The starting design was a 118-residue nanobody set against a tetratricopeptide repeat protein from Helicobacter heilmannii, possibly a single domain of it. It lay across a helical surface rich in aromatic side chains, using all three CDRs and part of its framework. Every structure and outcome here comes from prediction, and no affinity was measured.

Target sequence: MLLGYMHDTGQGAPENTQKAMRYYQQAANLGNAEAYYNMAMLHKRAKDYDQALQILKKAAKMGYNAAYYGLGKMYYKGQGVAQDYKQAWHYYQQAAKLDYAQAFLN

Starting nanobody: QVKLEESGGGLVQAGGSLRLSCAASGSTSSIDFMGWFRQAPGKEREFVADIVTPVGITYYADSVKGRFTIYRDNYKNTVYLQMNSLKPEDTAVYYCNAASFDYFRLYWGQGTQVTVSS

Structure prediction before any mutation:
């Protein structure tokens, strides 16, 4: 996680992006949901929206709440998908559920 | 950062009406959805109504369709929930909620009590 973060935040070049992707893939193989989210963000920046969507959906299934915001934004703005406020609303509802469910358990 | 302040709750007889208000302050340009959730004693919090902030598209829970109307005042960053034909099962704490996809944040108000007597 930290190595991928360091590569991602300090670098904008394609080679550094490829290194960050490899580090995130290693963390994702170990079950790290945030790594899937970070991989999706790299794909989104590269305009590989189909890949970003697939990976965000996986991170959301693993319970990483930021993935629902990422999916919501893509539909809200029409990034790689047709703009669809109802689908964005669906992902907002999922994020809200996780948010108040977490507060309830604590 | 966004702060939400609810008002308008109270006690009302079945069949009556109330209007809830939620004023948003702070970084309000980042808000994509505003709306209302409610929580009755012993129940999970549930969705009531939402509005897509820039375009005004609305969504409602099936249990409130036709009775509740959500709308906004564009000048004051305030969202209203007009609640008509109130039923005892509408008794709950009503929470204003705002979502920002850009900030990966949900914001919640403190809640306002609505009590509908039979």
């Amino acid at each position: 996680m930290l190595l991928g973060y360091m590569h991602d935040t300090g670098q904008g070049a394609p080679e550094n992006t490829q290194k960050a992707m490899r580090y995130y893939q290693q963390a994702a193989n170990l079950g790290n949901a945030e790594a899937y989210y970070n991989m999706a963000m790299l794909h989104k920046r590269a305009k590989d929206y189909d890949q970003a969507l697939q990976i965000l959906k996986k991170a959301a299934k693993m319970g990483y709440n930021a993935a629902y915001y990422g999916l919501g934004k893509m539909y809200y703005k029409g990034q790689g998908v047709a703009q669809d406020y109802k689908q964005a609303w669906h992902y907002y509802q999922q994020a809200a559920k996780l948010d108040y469910a977490q507060a309830f358990l604590n | 950062q966004v702060k939400l302040e609810e008002s308008g709750g109270g006690l009302v007889q079945a069949g009556g009406s109330l209007r809830l208000s939620c004023a948003a302050s702070g970084s309000t340009s980042s808000i994509d959805f505003m709306g209302w959730f409610r929580q009755a004693p012993g129940k999970e919090r549930e969705f009531v109504a939402d509005i897509v902030t820039p375009v005004g598209i609305t969504y409602y829970a099936d249990s409130v369709k036709g009775r509740f109307t959500i709308y906004r005042d564009n000048y004051k960053n305030t969202v209203y929930l007009q609640m008509n034909s109130l039923k005892p099962e509408d008794t709950a704490v009503y929470y204003c909620n705002a979502a920002s996809f850009d900030y990966f944040r949900l914001y919640w108000g403190q809640g306002t009590q609505v009590t509908v007597s039979s």

Residues are numbered sequentially along each chain, not by an antibody scheme. Binder F33 in CDR1 and F101 in CDR3 both lay against target Y76, A88 and Y92, and binder D102 formed a salt bridge with target K73. CDR2 covered target Y76, Y85, K86 and W89, while framework residues F37, R45 and W108 gathered around target Y100. A script chose the mutations, all in the binder, and each mutant was built on the running best and compared with it.

N97→K, in CDR3, left predicted affinity about the same. Like the asparagine, the lysine touched target Y92 and hydrogen-bonded to it. Nearby, binder Q39 gained a hydrogen bond to target Y100, while binder R45 lost its own and F37 left target A96 and Y100. The starting design remained the running best.

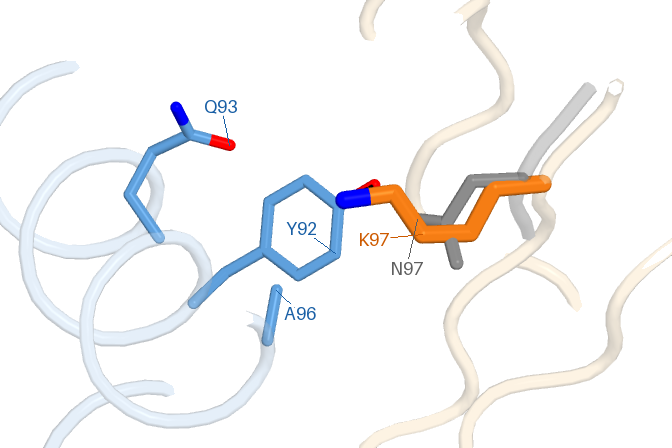
N97→K near target Y92, Q93 and A96, with the old side chain in gray, the new one in orange and target residues in blue. The close-ups each come from a single predicted structure, whose polar contacts are dashed; the discussion ignores those that don't recur across predictions.

The mutant D50→I/A99→Y was predicted to bind more weakly and could not be placed reliably on the target. D50 in CDR2 had hydrogen-bonded to target W89, Y92 and Q93, which an isoleucine side chain cannot do. A99 in CDR3 had rested against target Y92, where a tyrosine would need much more room. Either mutation could have been responsible, and neither was kept.

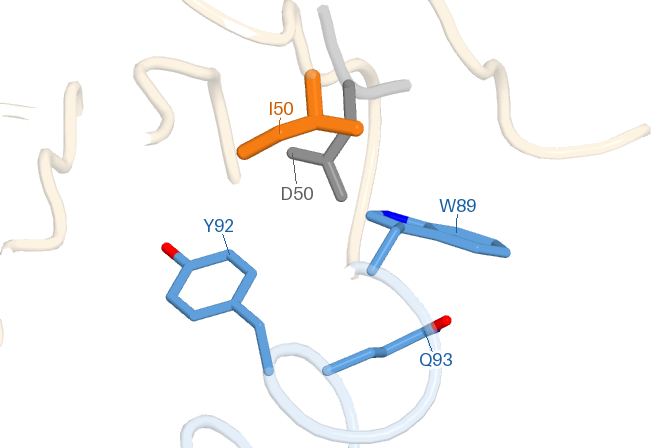
D50→I beside target W89, Y92 and Q93.

P54→A, in CDR2, was expected to enhance affinity. The alanine kept the proline's contact with target Y76 and added a backbone hydrogen bond to it, and binder D32 gained one to the same tyrosine. Replacing proline frees a backbone NH and loosens the loop, which may have let both CDRs settle around Y76. This mutant became the running best.

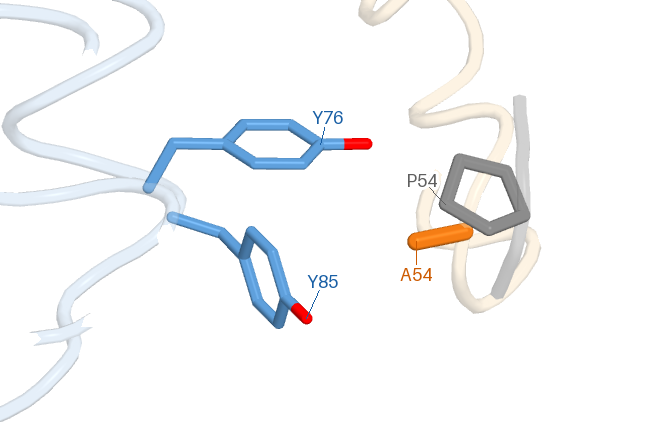
P54→A beside target Y76 and Y85.

In CDR1, D32→S/F33→Y came out far behind in the prediction. D32 had touched target Y76 and made the backbone hydrogen bond to it, and F33 had sat among target Y76, A88, W89 and Y92. An added hydroxyl might be hard to accommodate among those residues, but the model gave no dependable pose, and the two mutations could not be judged separately.

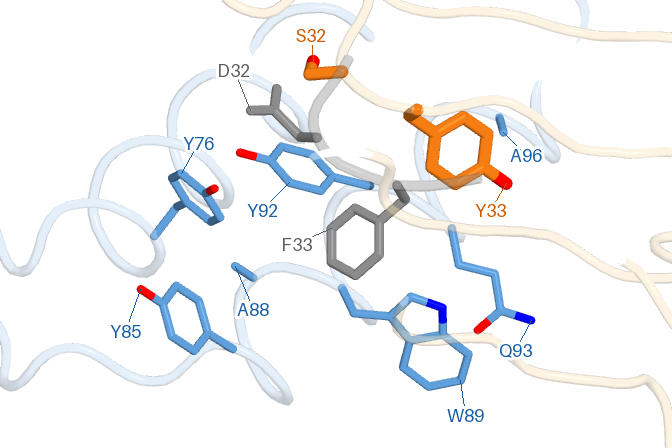
D32→S/F33→Y with target Y76, Y85, A88, W89 and Y92.

D32→Y/Y59→W was predicted to destabilize the complex severely, and its position on the target was uncertain. It put a large ring in place of the aspartate next to target Y76. It also replaced the CDR2 tyrosine that had lain against target K86 and W89 and hydrogen-bonded to the K86 backbone. This mutant alone could not show which change mattered.

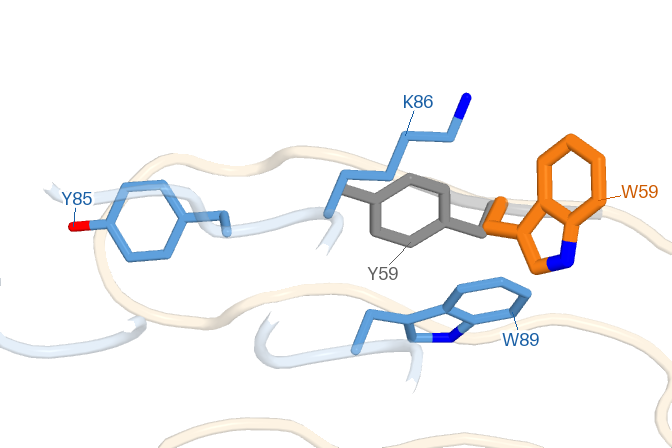
Y59→W near target Y85, K86 and W89, with the mutant laid onto the earlier design's pose.

For F104→Q, in CDR3, the prediction was much weaker binding. In the running best, the phenylalanine lay against target Y37, A66 and Y69. Glutamine offers less nonpolar surface, and no convincing arrangement of the complex emerged, which suggests that this version of the binder relied on the ring. The mutation was not kept.

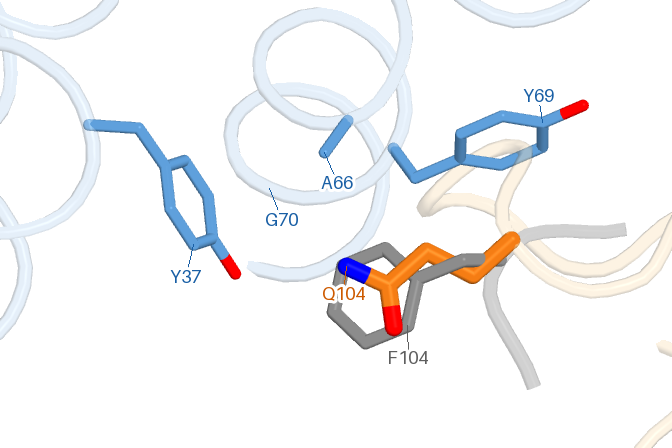
F104→Q near target Y37, A66 and Y69, with the mutant laid onto the earlier design's pose.

Y59→W on its own came out level in the prediction. The tryptophan gave up the hydrogen bond to the target K86 backbone, but it stayed against K86 and W89 and also reached Y85, so extra surface may have offset the lost bond. This pointed to D32→Y, alone or in combination, as the trouble in the earlier pair. The running best kept Y59.

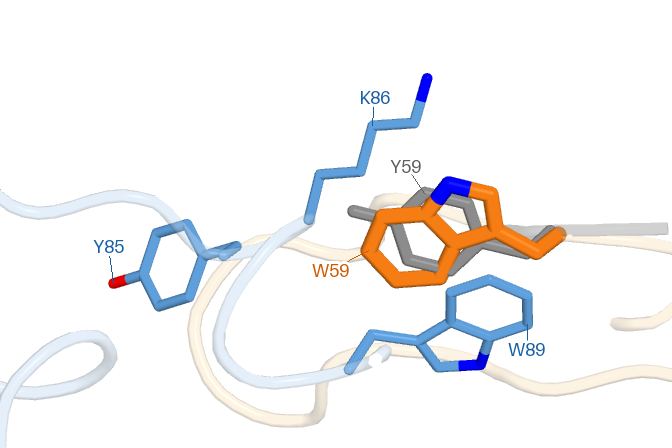
Y59→W beside target Y85, K86 and W89.

F104→E was expected to reduce affinity sharply, and it too left the binding mode unresolved. It removed the ring from target Y37, A66 and Y69 and brought a negative charge to a largely nonpolar patch. Since neutral glutamine had also fared badly on this background, the loss of the ring was a likelier common cause than charge.

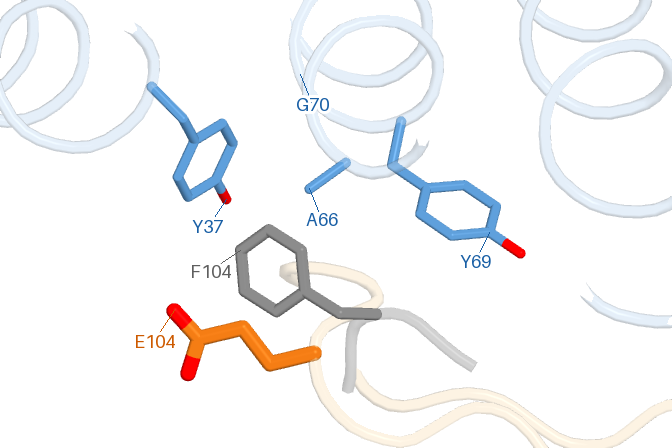
F104→E near target Y37, A66 and Y69.

With A54→S/L106→I, predicted affinity hardly moved. The serine hydrogen-bonded to target Y76 but no longer nestled against it as the alanine had. In CDR3, the isoleucine kept the leucine's contacts with target Y69, Y92, A96 and D99 and added A95. Binder W108 picked up target A96 as binder F37 lost it, and binder N97 sat less closely against target Y92. These small exchanges seem to have balanced, and the running best stood.

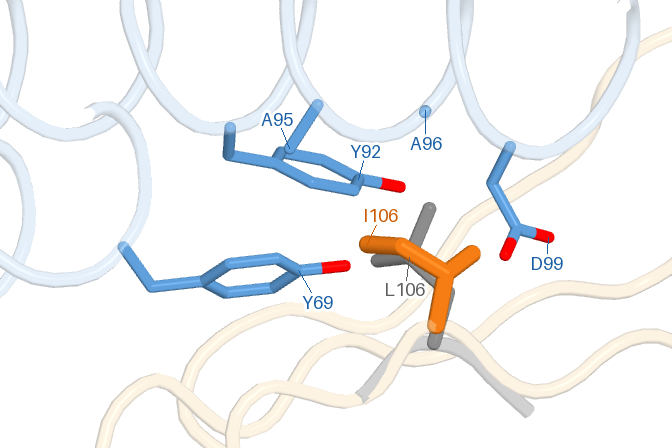
L106→I among target Y69, Y92, A95, A96 and D99.

The mutant D32→V/V52→F was predicted to bind far more weakly. The valine at 32 touched target Y76 and Y92 but lacked the backbone hydrogen bond. In CDR2, the new phenylalanine kept target Y76 and traded Y85 for A88 and W89, while binder F33 lost Y76 and A88. The larger ring may have crowded F33 out, although its effect was not isolated. Binder R45 also lost its hydrogen bond to target Y100.

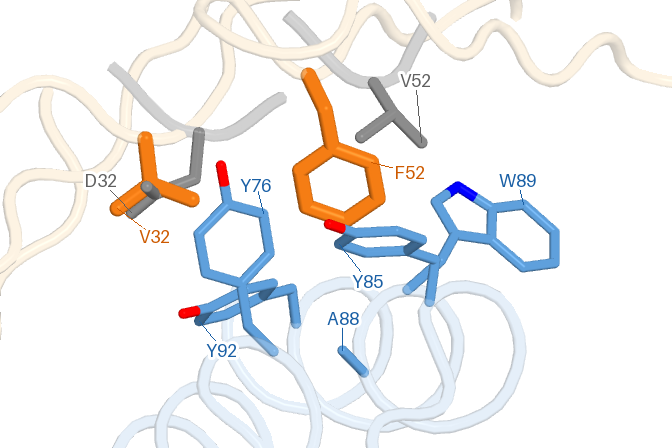
D32→V/V52→F with target Y76, Y85, A88, W89 and Y92.

Y59→V/F101→Y fell far behind in the prediction, with no trustworthy placement on the target. Valine is probably too short to reproduce the tyrosine's contacts with target K86 and W89. F101 had been enclosed by target Y69, G72, K73, Y76, A88 and Y92, where a hydroxyl might find neither room nor a partner. Both explanations remained possible.

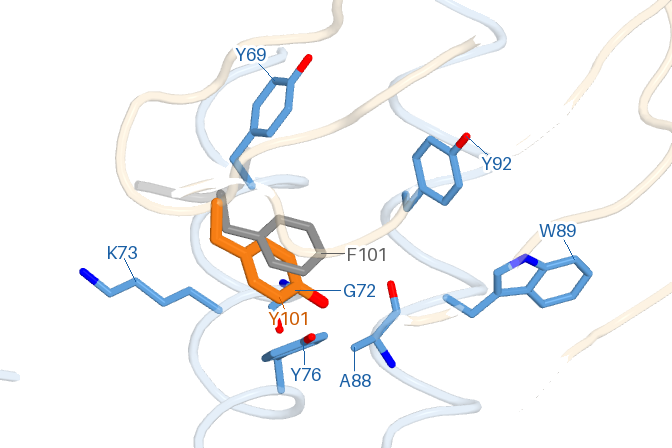
F101→Y among target Y69, G72, K73, Y76, A88 and Y92, with the mutant laid onto the earlier design's pose.

F33→L was expected to reduce affinity. The phenylalanine had spanned target Y76, A88, W89 and Y92, whereas the leucine reached only Y92, and binder A54 lost its backbone hydrogen bond to Y76. Being hydrophobic was apparently not enough here, and the position seemed to need the breadth of a ring.

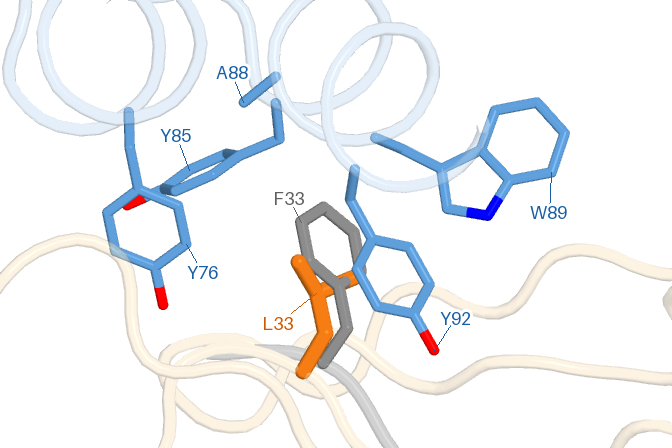
F33→L near target Y76, A88, W89 and Y92.

A99→V was predicted to stabilize the complex. The alanine had touched only target Y92, and the valine reached Y69 as well. Elsewhere in CDR3, binder D102 drew closer to target K73 and L106 gained target A95. A modest increase in size probably filled spare room and helped seat the loop. The new running best carried P54→A/A99→V.

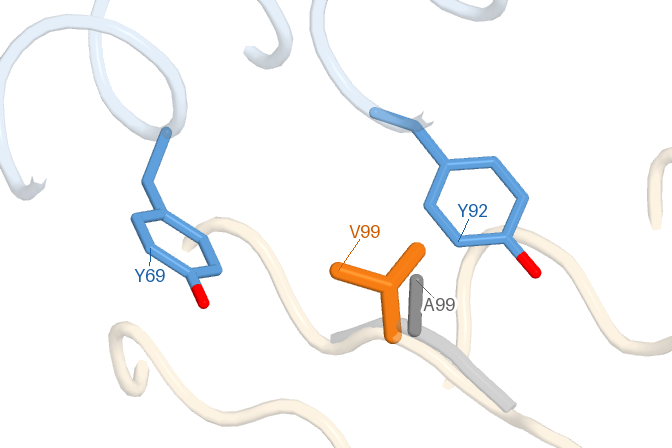
A99→V beside target Y69 and Y92.

N97→L/F104→Q was predicted to bind more tightly. The leucine stayed against target Y92 without the asparagine's hydrogen bond, and binder F37 now reached Y92 too. The glutamine kept target Y69, lost A66 and hydrogen-bonded to Y37. Binder D50 lost its hydrogen bond to target Q93 and some contact with W89, and V99 lost target Y69.

F104→Q had been strongly disfavored before V99 and L97 were present. Perhaps a more hydrophobic contact around target Y92 made the ring at 104 dispensable, but neither mutation was tried alone on this background, so the gain belongs to the pair. Both were carried forward.

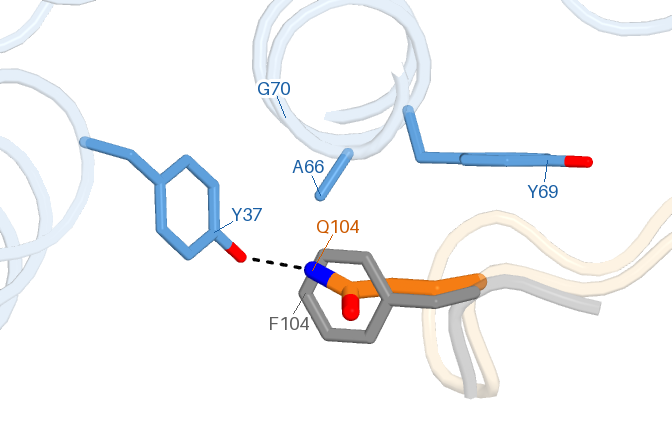
F104→Q beside target Y37, A66 and Y69.

Y103→E, in CDR3, made no appreciable difference to predicted affinity. Neither side chain made lasting contact with the target, which probably explains why so large a chemical change mattered so little. The running best kept the tyrosine.

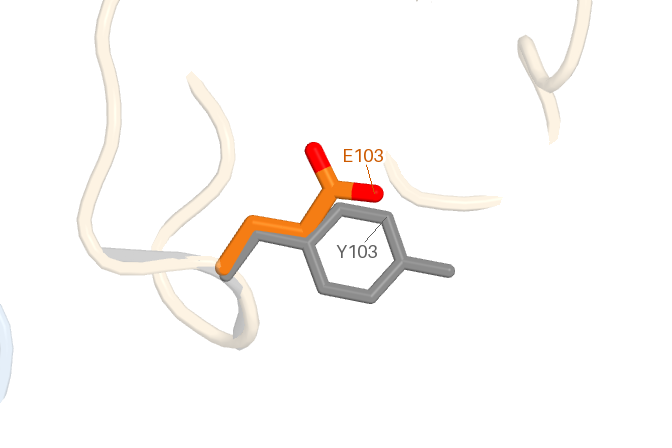
Y103→E, with no target residue close enough to be drawn.

D50→V/Y59→P was predicted to destabilize the complex greatly. The valine touched target W89 but lost the aspartate's hydrogen bonds to W89 and Y92. The proline only grazed target K86 and W89 and made no bond to the K86 backbone. Binder F37 shifted from target Y92 and Y100 to W89, and binder D32 lost its hydrogen bond to target Y76. New nonpolar contacts from binder I57 and L97 apparently could not make up for the pair's losses.

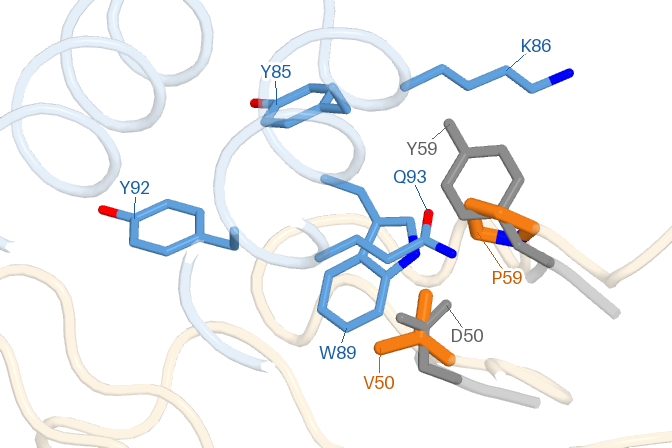
D50→V/Y59→P with target Y85, K86, W89, Y92 and Q93.

Much weaker binding was predicted for F101→I, which the model could not position with any certainty. The phenylalanine had filled the pocket formed by target Y69, G72, K73, Y76, A88 and Y92. A shorter, branched side chain probably cannot span that space or meet the tyrosines as a flat ring does. As a single mutation, this marked F101 as a likely anchor.

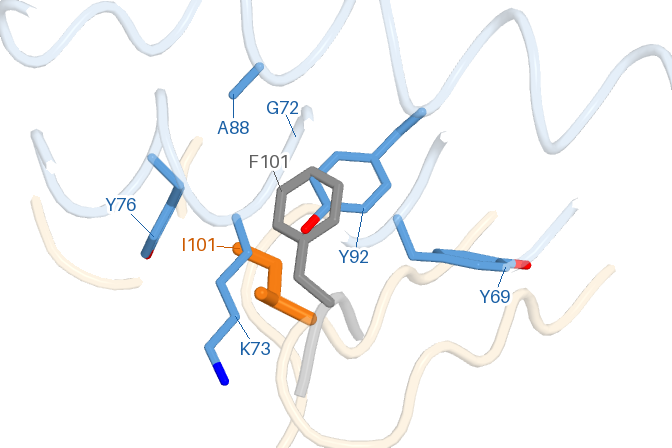
F101→I among target Y69, G72, K73, Y76, A88 and Y92.

L97→Y came out behind in the prediction. The tyrosine kept the contact with target Y92 and restored a hydrogen bond to it, but binder F37 lost target Y92 and A96, and binder L106 lost target D99. The bulky ring may have cost its neighbors more than the bond was worth, and L97 stayed.

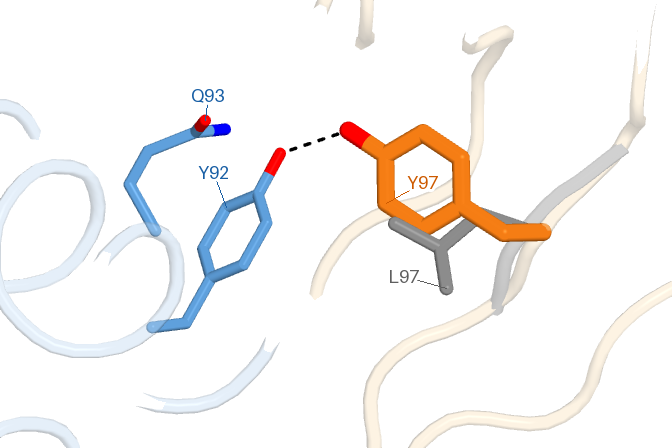
L97→Y beside target Y92 and Q93.

V99→F was expected to lower affinity. The ring extended beyond target Y92 to Y69 and A95, and binder D50 regained its hydrogen bond to target Q93, yet binder F37 again lost target Y92 and A96. Valine had improved on alanine here, so phenylalanine probably exceeded the available room. The mutation was not kept.

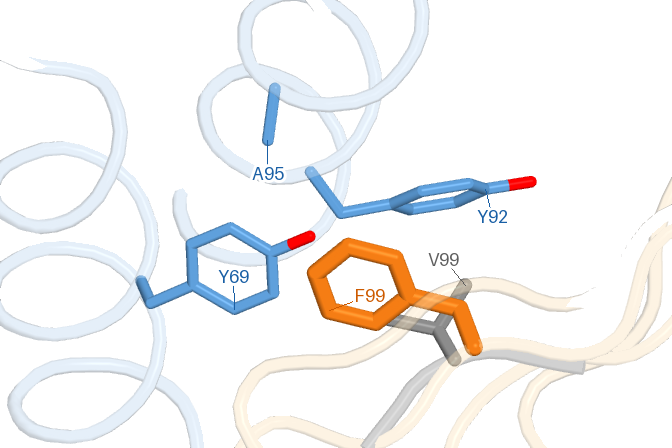
V99→F beside target Y69, Y92 and A95.

The overall best design carried P54→A/N97→L/A99→V/F104→Q. It came out far ahead of the start in the prediction, although its modelled interface was only moderately confident.

Final nanobody: QVKLEESGGGLVQAGGSLRLSCAASGSTSSIDFMGWFRQAPGKEREFVADIVTAVGITYYADSVKGRFTIYRDNYKNTVYLQMNSLKPEDTAVYYCLAVSFDYQRLYWGQGTQVTVSS

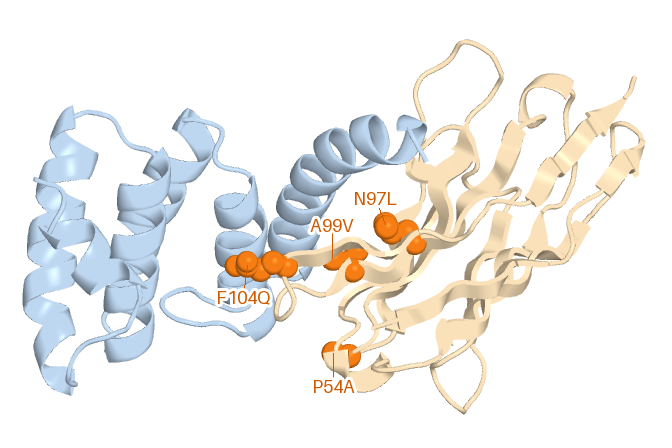
The whole final complex, with the target in pale blue, the binder in pale orange and the side chains that differ from the start as orange spheres.

Against this target, the predictions favored phenylalanine at binder positions 33 and 101, set into the aromatic surface around target Y76, A88 and Y92. An aliphatic replacement was disfavored at each, and tyrosine was tried only in pairs, both of which fell far behind. Beside target Y92, they favored medium-sized hydrophobic residues, valine at 99 and leucine at 97, the latter as part of a pair. Aromatic rings at those two positions came out behind, even though they added contacts of their own.

Around this core, the predictions favored alanine over proline at binder position 54, allowing backbone hydrogen bonds to target Y76. They also supported an aromatic residue at 59 against target K86 and W89, and keeping D32 near target Y76 and D50 bonded to target W89 and Y92, though the aspartates were only changed in pairs. Position 104 depended on context, with glutamine favored only alongside L97 and V99, while position 103 appeared indifferent. The main things to avoid, by these predictions, were shrinking the two central rings, stripping CDR2 of its hydrogen bonds, and adding bulk that displaced neighbors such as binder F33 and F37.